The target was a bacterial DUF1905 domain-containing protein, possibly a single domain of a longer chain. Its binding site spanned several strands and the adjoining loops and helices, and the binder was a nanobody of 123 residues. All structures and binding outcomes described here were computed, and none was measured.

Target sequence: MDPDQEYSFKAELWRSGAAQASWYFLTVPLEISQQIRFMAGKTRGFGSIRVRATVRKSRWNTSLFPDKASGCYFLPVKADVRRAQAIREGDSVSVDLKIG

Starting nanobody sequence: EVQLVESGGGVVQPGGSLRLSCAASGFTVGDSDMYWYRQAAGIERELIAAITPDGIILYVDSVKGRFTISRDNSENTMYLQMNSLRAEDTGLYYCARGNDNSGPPGMAGDLIWGQGTLVTVSS

The predicted pose of the binder on its target:
Amino acid sequence: MDPDQEYSFKAELWRSGAAQASWYFLTVPLEISQQIRFMAGKTRGFGSIRVRATVRKSRWNTSLFPDKASGCYFLPVKADVRRAQAIREGDSVSVDLKIG
Amino acid sequence: EVQLVESGGGVVQPGGSLRLSCAASGFTVGDSDMYWYRQAAGIERELIAAITPDGIILYVDSVKGRFTISRDNSENTMYLQMNSLRAEDTGLYYCARGNDNSGPPGMAGDLIWGQGTLVTVSS
């Protein structure tokens, strides 16, 4: 991983359409997603990008997953984090990402 | 030619265990985002577990703590260890490989699929 790739943005939490097997995501803004993809190049393997995410008081390791249609990465937000930070679908939250 | 072949499905009693295998050819499992999906009768295929090249593992809450995804790069095979099986775990289980046209986990996309292996949990 190239040193010190850090990003900050606001995004709205959204839910995948599946009713009972819902996945919750924050969309990484297009400009930031393009920078991440460019810097990842051939060194990051196939598709996903390992990150450390921080939302309010929660910090956890996960991966960004590419969405070809939008050109954006999606950040999954697990149930533990949503519960701990009282984040619901439709909430706008500030996100800090550290690549690696 | 990319292929995925699932095996290990069968009939098991509630509380039982099964280990599913996903043998891959034409690519290296450790270099791809890899997924386990399941499909119960009358329901859309749902993502239940994922593993990334960098070893990040994700589970849907309904299987967390009961199922373990893993891989063995020397055998080019991904596994799903399923413990404490319940009737609602009955379904066709598919492995899938992500590619650069894939969507995020749990969304429609251009995944490369295996044929599926049937798991039946019945008393």
């Amino acid at each position: 991983m190239d040193p010190d790739q850090e990003y900050s943005f606001k995004a709205e939490l959204w839910r995948s359409g599946a009713a009972q097997a819902s996945w919750y995501f924050l969309t990484v803004p297009l400009e930031i997603s393009q920078q991440i993809r460019f810097m990842a190049g051939k060194t990051r393997g196939f598709g996903s990008i390992r990150v450390r995410a921080t939302v309010r008081k929660s910090r956890w390791n996960t991966s960004l997953f590419p969405d070809k249609a939008s050109g954006c990465y999606f950040l999954p937000v697990k149930a533990d984090v949503r519960r701990a930070q009282a984040i619901r679908e439709g909430d706008s939250v500030s996100v800090d990402l550290k690549i690696g | 030619e990319v292929q995925l072949v699932e095996s290990g499905g069968g009939v098991v009693q509630p509380g039982g265990s099964l280990r599913l295998s996903c043998a891959a050819s034409g690519f290296t499992v450790g270099d791809s985002d890899m997924y386990w999906y399941r499909q119960a009768a009358g329901i859309e295929r749902e993502l239940i577990a994922a593993i990334t090249p960098d070893g990040i593992i994700l589970y849907v809450d309904s299987v967390k703590g009961r199922f373990t995804i893993s891989r063995d790069n020397s055998e080019n095979t991904m596994y799903l260890q399923m413990n404490s099986l319940r009737a609602e775990d009955t379904g066709l289980y598919y492995c899938a490989r992500g590619n650069d046209n894939s969507g995020p986990p749990g969304m429609a996309g251009d995944l490369i699929w295996g044929q599926g292996t049937l798991v039946t949990v019945s008393s």

In the starting model, binder Leu58 in CDR2 and Pro105 in CDR3 both lay against target Trp23 and Phe65, while other CDR3 residues reached target Trp14, Phe25 and Phe74. Polar contacts linked binder Asp33, Asp54 and Asn101 to target Ser48, Arg44 and Lys68, respectively. Each variant added one mutation to the template, meaning the best design up to that point, and was compared with it.

The N99R mutation in CDR3 was predicted to impair binding. Binder Asn99 had only grazed target Phe46, and with arginine there the complex could not be modelled with confidence. A long, positive side chain may have been hard to accommodate, but so faint a contact offered little explanation. The starting design remained the template.

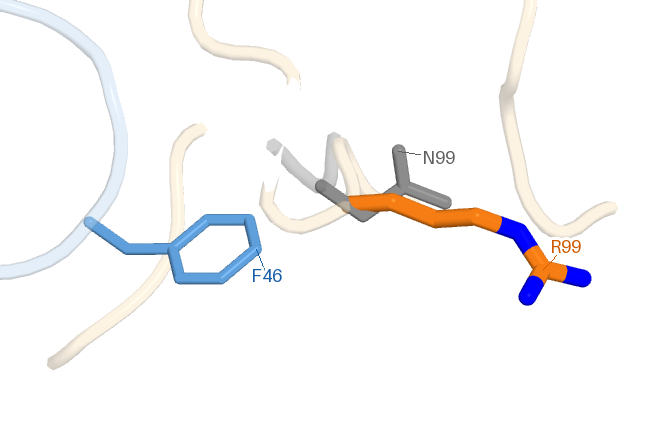
Close-up of N99R near target Phe46, with the variant laid onto the earlier pose, the old side chain in gray, the new one in orange and target residues in blue. In every panel, a dashed line is a polar contact in that particular model; the description keeps to bonds found in a majority of the models.

N101G, also in CDR3, was superior by the score and became the template. Binder Asn101 had hydrogen-bonded to target Lys68, whereas glycine merely brushed Lys68 and Phe46. Elsewhere, binder Tyr35 gained packing against target Phe65, binder Leu47 a backbone hydrogen bond to target Trp23, and binder Val60 a contact with target Ser22. Binder Pro104 and Met107 lost touch with target Phe25 and Phe74, respectively. Removing the asparagine may have let the nanobody settle in a way that outweighed the lost hydrogen bond.

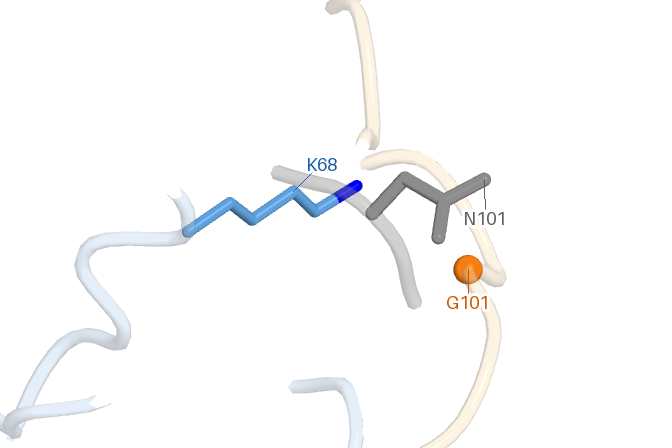
N101G beside target Lys68, with the old binder laid onto the new pose.

In CDR2, D54E was predicted to impair binding severely. Binder Asp54 had formed a salt bridge with target Arg44 and rested against Arg50, but the glutamate variant had no reliable pose. Since glutamate keeps the charge and adds one methylene, the result suggested that the reach of the acidic group mattered here.

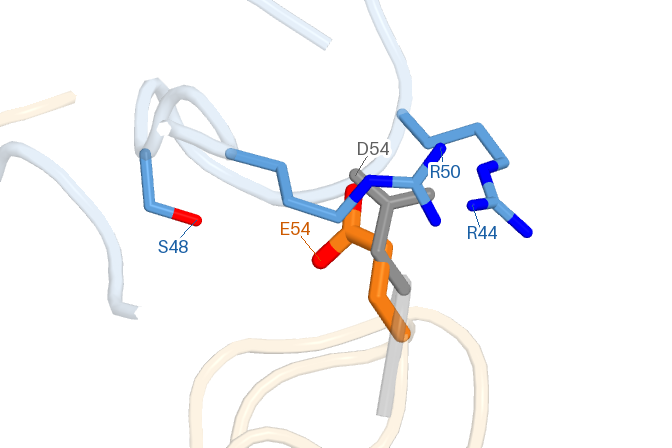
D54E with target Arg44, Ser48 and Arg50.

The L58H variant was inferior to the template by the score. Leu58 in the binder's CDR2 had packed against target Trp23, Phe65 and Pro76, a hydrophobic patch on the strands. Histidine kept the aromatic partners but lost Pro76, and binder Tyr35 came away from target Phe65. A flat, polar imidazole probably suited this patch less well than a branched hydrocarbon.

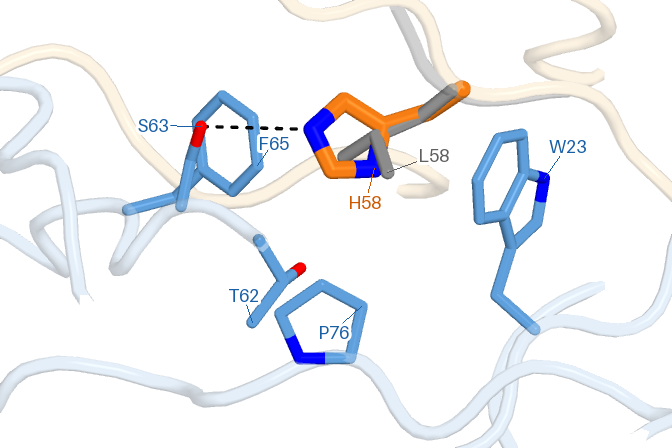
L58H among target Trp23, Thr62, Ser63, Phe65 and Pro76.

Y35V in CDR1 was far inferior by the score. The ring of binder Tyr35 had leaned on target Phe65, and with valine the nanobody could not be placed confidently. Valine is much shorter and lacks an aromatic face, so it may have left a gap beside that phenylalanine.

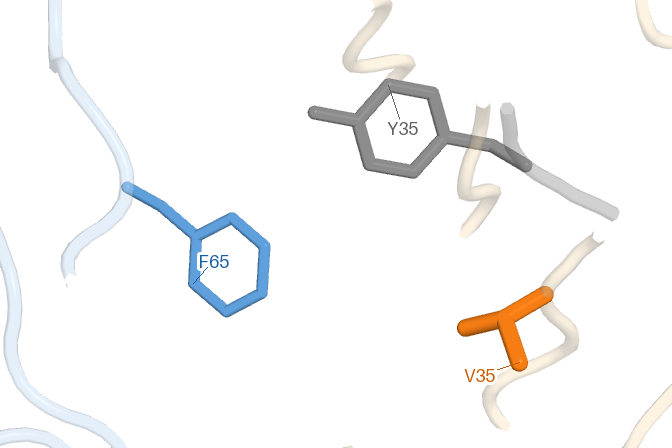
Y35V next to target Phe65.

G101V left predicted binding essentially unchanged, and the template kept its glycine. The light contacts of binder Gly101 with target Phe46 and Lys68 gave way to a valine with no consistent partner. Binder Met107 regained target Phe74, while binder Tyr35 and Val60 lost target Phe65 and Ser22, respectively. Because valine did about as well as glycine, the earlier gain seemed to owe more to removing asparagine than to glycine's small size or flexibility.

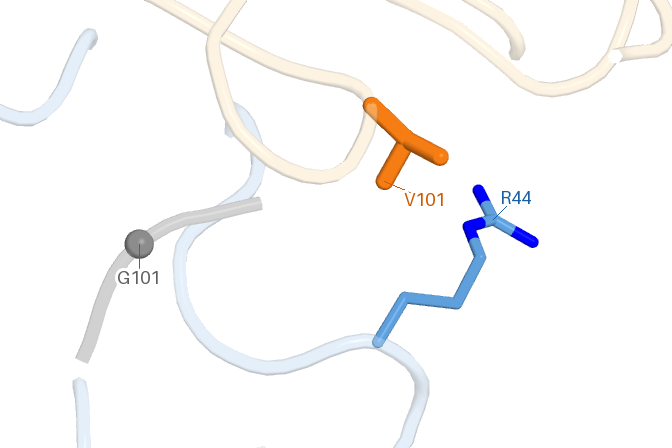
G101V and target Arg44, with the old binder laid onto the new pose.

The CDR2 mutation I56Y was predicted to impair binding. Binder Ile56 had lain across target Arg50, Asn61, Thr62 and Ser63, polar residues whose carbon atoms can still support a hydrophobic side chain. The tyrosine variant yielded no trustworthy model of the complex, leaving it unclear whether the ring or its hydroxyl was responsible.

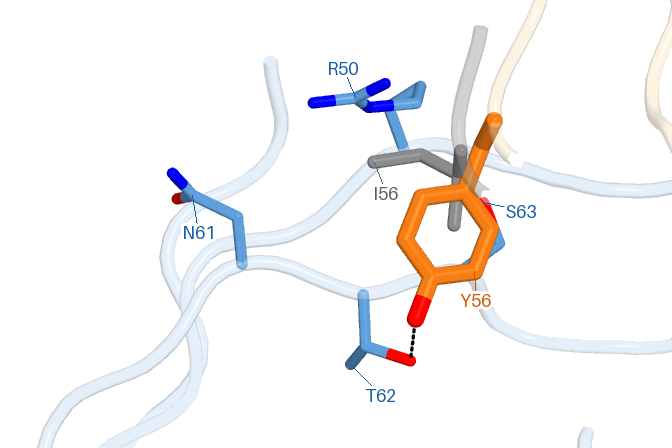
I56Y with target Arg50, Asn61, Thr62 and Ser63.

P53F, in the same loop, was predicted to improve binding and joined N101G in the template. Binder Pro53 had skimmed target Ser48, and phenylalanine made only glancing contact with Ser48 and Arg44. Farther away, binder Pro104 recovered its packing against target Phe25, while binder Leu58 lost target Pro76. The local contacts did not explain the gain, although replacing a rigid proline may have changed how CDR2 sat.

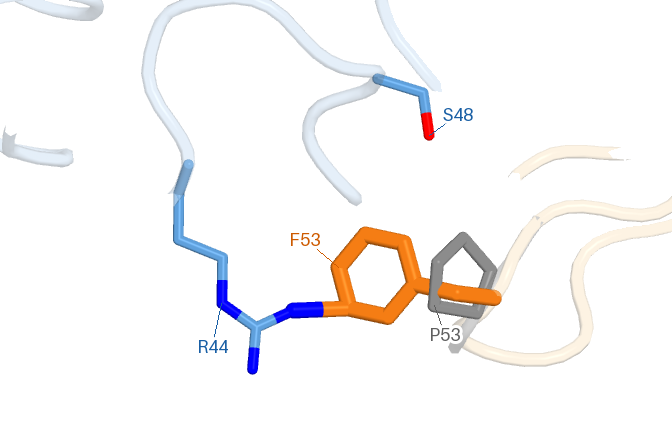
P53F near target Arg44 and Ser48.

Against this template, D54R was greatly inferior by the score. Binder Asp54 had been packed against target Arg50, and no dependable pose emerged once its charge was reversed. Repulsion from target Arg44 and Arg50 was a plausible cause, though the glutamate variant suggested that added length could also have contributed.

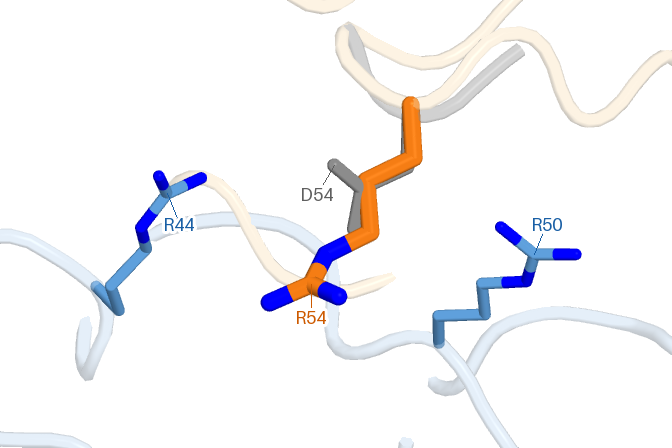
D54R with target Arg44 and Arg50, the variant laid onto the earlier pose.

I56P was inferior by the score. Binder Ile56 had touched target Arg50, Asn61 and Thr62, and proline no longer reached Asn61. Binder Glu46 in the framework gained a hydrogen bond to the backbone of target Ala18, but binder Pro104 lost target Phe25. Proline probably covered less of this surface, and its constrained backbone may also have disturbed CDR2.

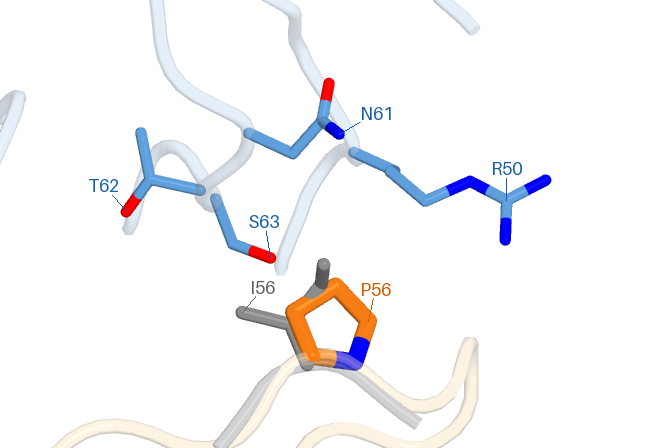
I56P alongside target Arg50, Asn61, Thr62 and Ser63.

The CDR3 mutation P105L was predicted to improve binding greatly and was carried into the template. Binder Pro105 had contacted target Trp23, Phe25 and Phe65, whereas leucine lay against Trp14, Phe25 and Phe74. Binder Gly103 gained a backbone-to-backbone hydrogen bond with target Pro66, and binder Leu58 regained target Pro76. In exchange, binder Pro104 left target Phe25 and Phe74, and binder Asp54 left target Arg50. Leucine appeared to take over this aromatic cluster from the neighbouring proline, perhaps filling it more fully while freeing the loop to pair with the target backbone.

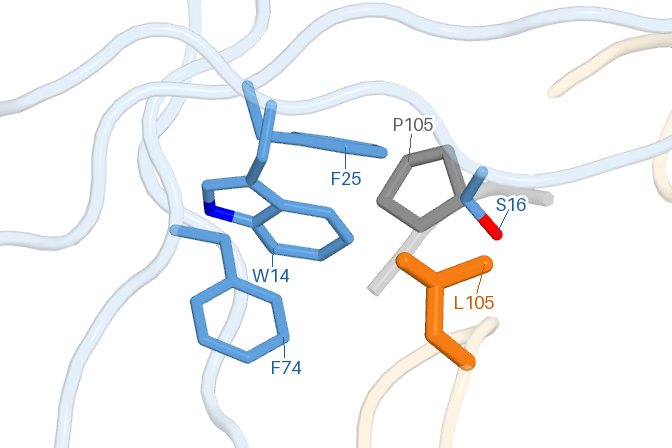
P105L among target Trp14, Ser16, Phe25 and Phe74, with the old binder laid onto the new pose.

D100F in CDR3 was level with the template by the score and was not kept. Binder Asp100 had made marginal contact with target Phe46 and Lys68, and phenylalanine only grazed Phe46. Binder Asp54 returned to target Arg50 and binder Asp110 formed a salt bridge with target Lys68, without net benefit. The new ring apparently found little surface to bury against.

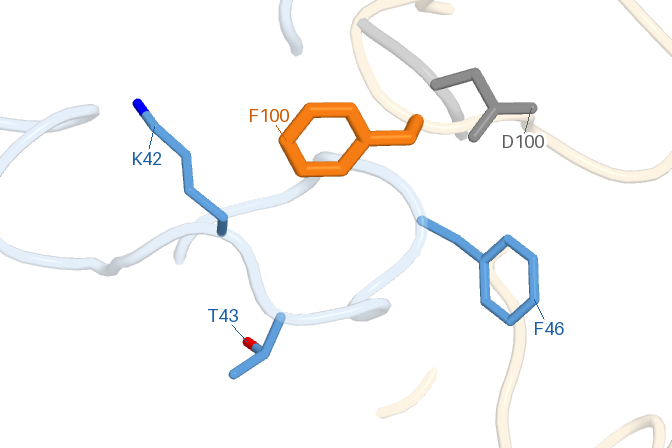
D100F with target Lys42, Thr43 and Phe46.

P104M was predicted to impair binding sharply. Binder Pro104 had sat against target Phe65, and the methionine variant could not be positioned with any confidence. Methionine is also hydrophobic, so the loss more likely reflected proline's compact shape or its restraint on the CDR3 backbone.

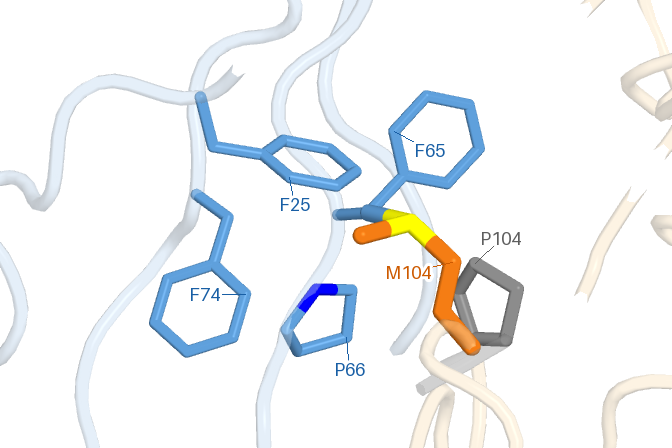
P104M near target Phe25, Phe65, Pro66 and Phe74.

By the score, L58Q was far inferior. Glutamine retained leucine's contacts with target Trp23, Phe65 and Pro76 and added a hydrogen bond to target Thr62. Binder Phe53 gained packing against target Arg44, and binder Asp100 reached target Gly45 and hydrogen-bonded to the Phe46 backbone, while binder Thr52 lost target Phe65. These contacts alone did not account for so large a drop. Burying a polar amide in a hydrophobic patch may have cost more than the new interactions returned.

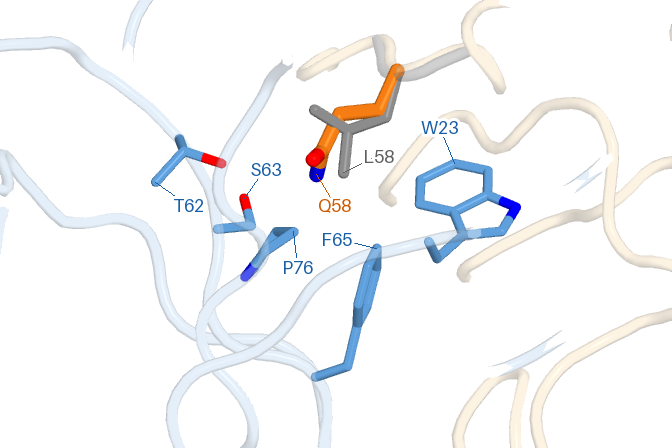
L58Q with target Trp23, Thr62, Ser63, Phe65 and Pro76.

I56F made no appreciable difference to predicted binding, so isoleucine stayed. Phenylalanine kept the contacts of binder Ile56 with target Arg50 and Thr62 and added Asn61, while binder Asp54 gained a salt bridge to target Arg50. An aromatic ring could therefore fit here. Tyrosine's poorer result may have come from its hydroxyl or from the different template in which it was tried.

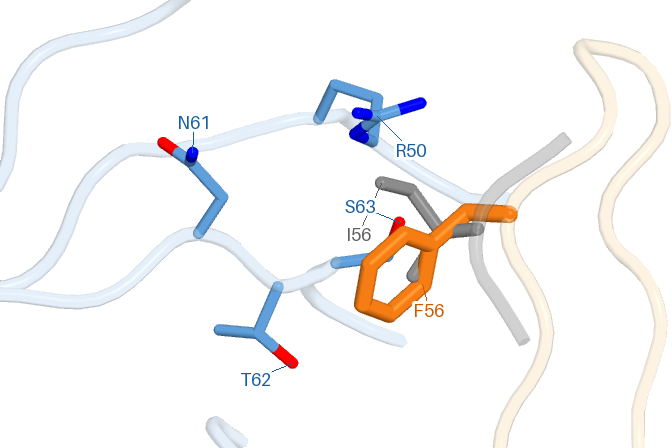
I56F beside target Arg50, Asn61, Thr62 and Ser63.

The L58K mutation was predicted to impair binding heavily. Where binder Leu58 had nestled against target Trp23, Phe65 and Pro76, lysine gave no credible bound arrangement. Together with histidine and glutamine, it suggested that this patch tolerated polar or charged side chains poorly.

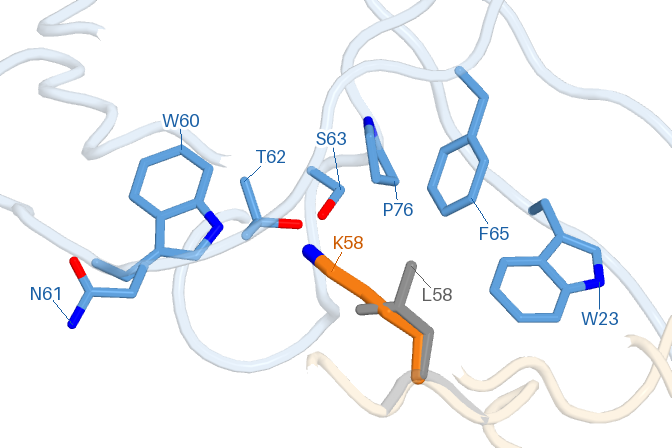
L58K laid onto the earlier pose, with target residues including Trp23, Thr62, Phe65 and Pro76.

The best design overall carried N101G, P53F and P105L. It was far superior to the start by the score, and its interface was predicted with confidence.

Final nanobody sequence: EVQLVESGGGVVQPGGSLRLSCAASGFTVGDSDMYWYRQAAGIERELIAAITFDGIILYVDSVKGRFTISRDNSENTMYLQMNSLRAEDTGLYYCARGNDGSGPLGMAGDLIWGQGTLVTVSS

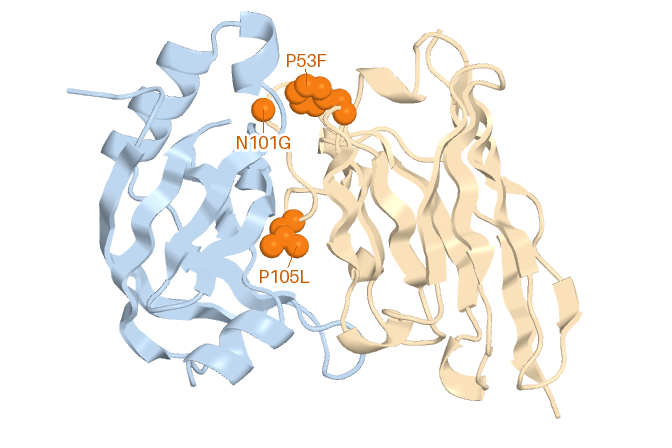
The whole final complex, with the target in pale blue, the binder in pale orange and the side chains that differ from the start as orange spheres.

The predictions favored a binder that covered the aromatic residues on the target's strands with well-fitted hydrophobic side chains. Binder position 58 preferred leucine against target Trp23, Phe65 and Pro76, and position 105 preferred leucine against target Trp14, Phe25 and Phe74. Binder Tyr35 and Pro104 supplied an aromatic ring and a compact, rigid one against target Phe65, while position 56 accepted isoleucine or phenylalanine over target Arg50 and Thr62. At more lightly engaged binder positions, glycine or valine was favored over asparagine at 101, and phenylalanine over proline at 53.

Polar contacts completed the final model. Binder Asp33 hydrogen-bonded to target Ser48, and the backbones of binder Gly101 and Gly103 paired with those of target Phe46 and Pro66. In the framework, binder Asp61 formed a salt bridge with target Arg82, and binder Leu47 and Val60 packed against target Trp23, although these positions were never varied. The predictions argued against polar or charged residues at binder position 58, glutamate or arginine in place of the short, acidic Asp54, valine at 35, tyrosine or proline at 56, arginine at 99 and methionine at 104. They favored side chains whose shape and polarity matched the local surface over those that simply added contacts.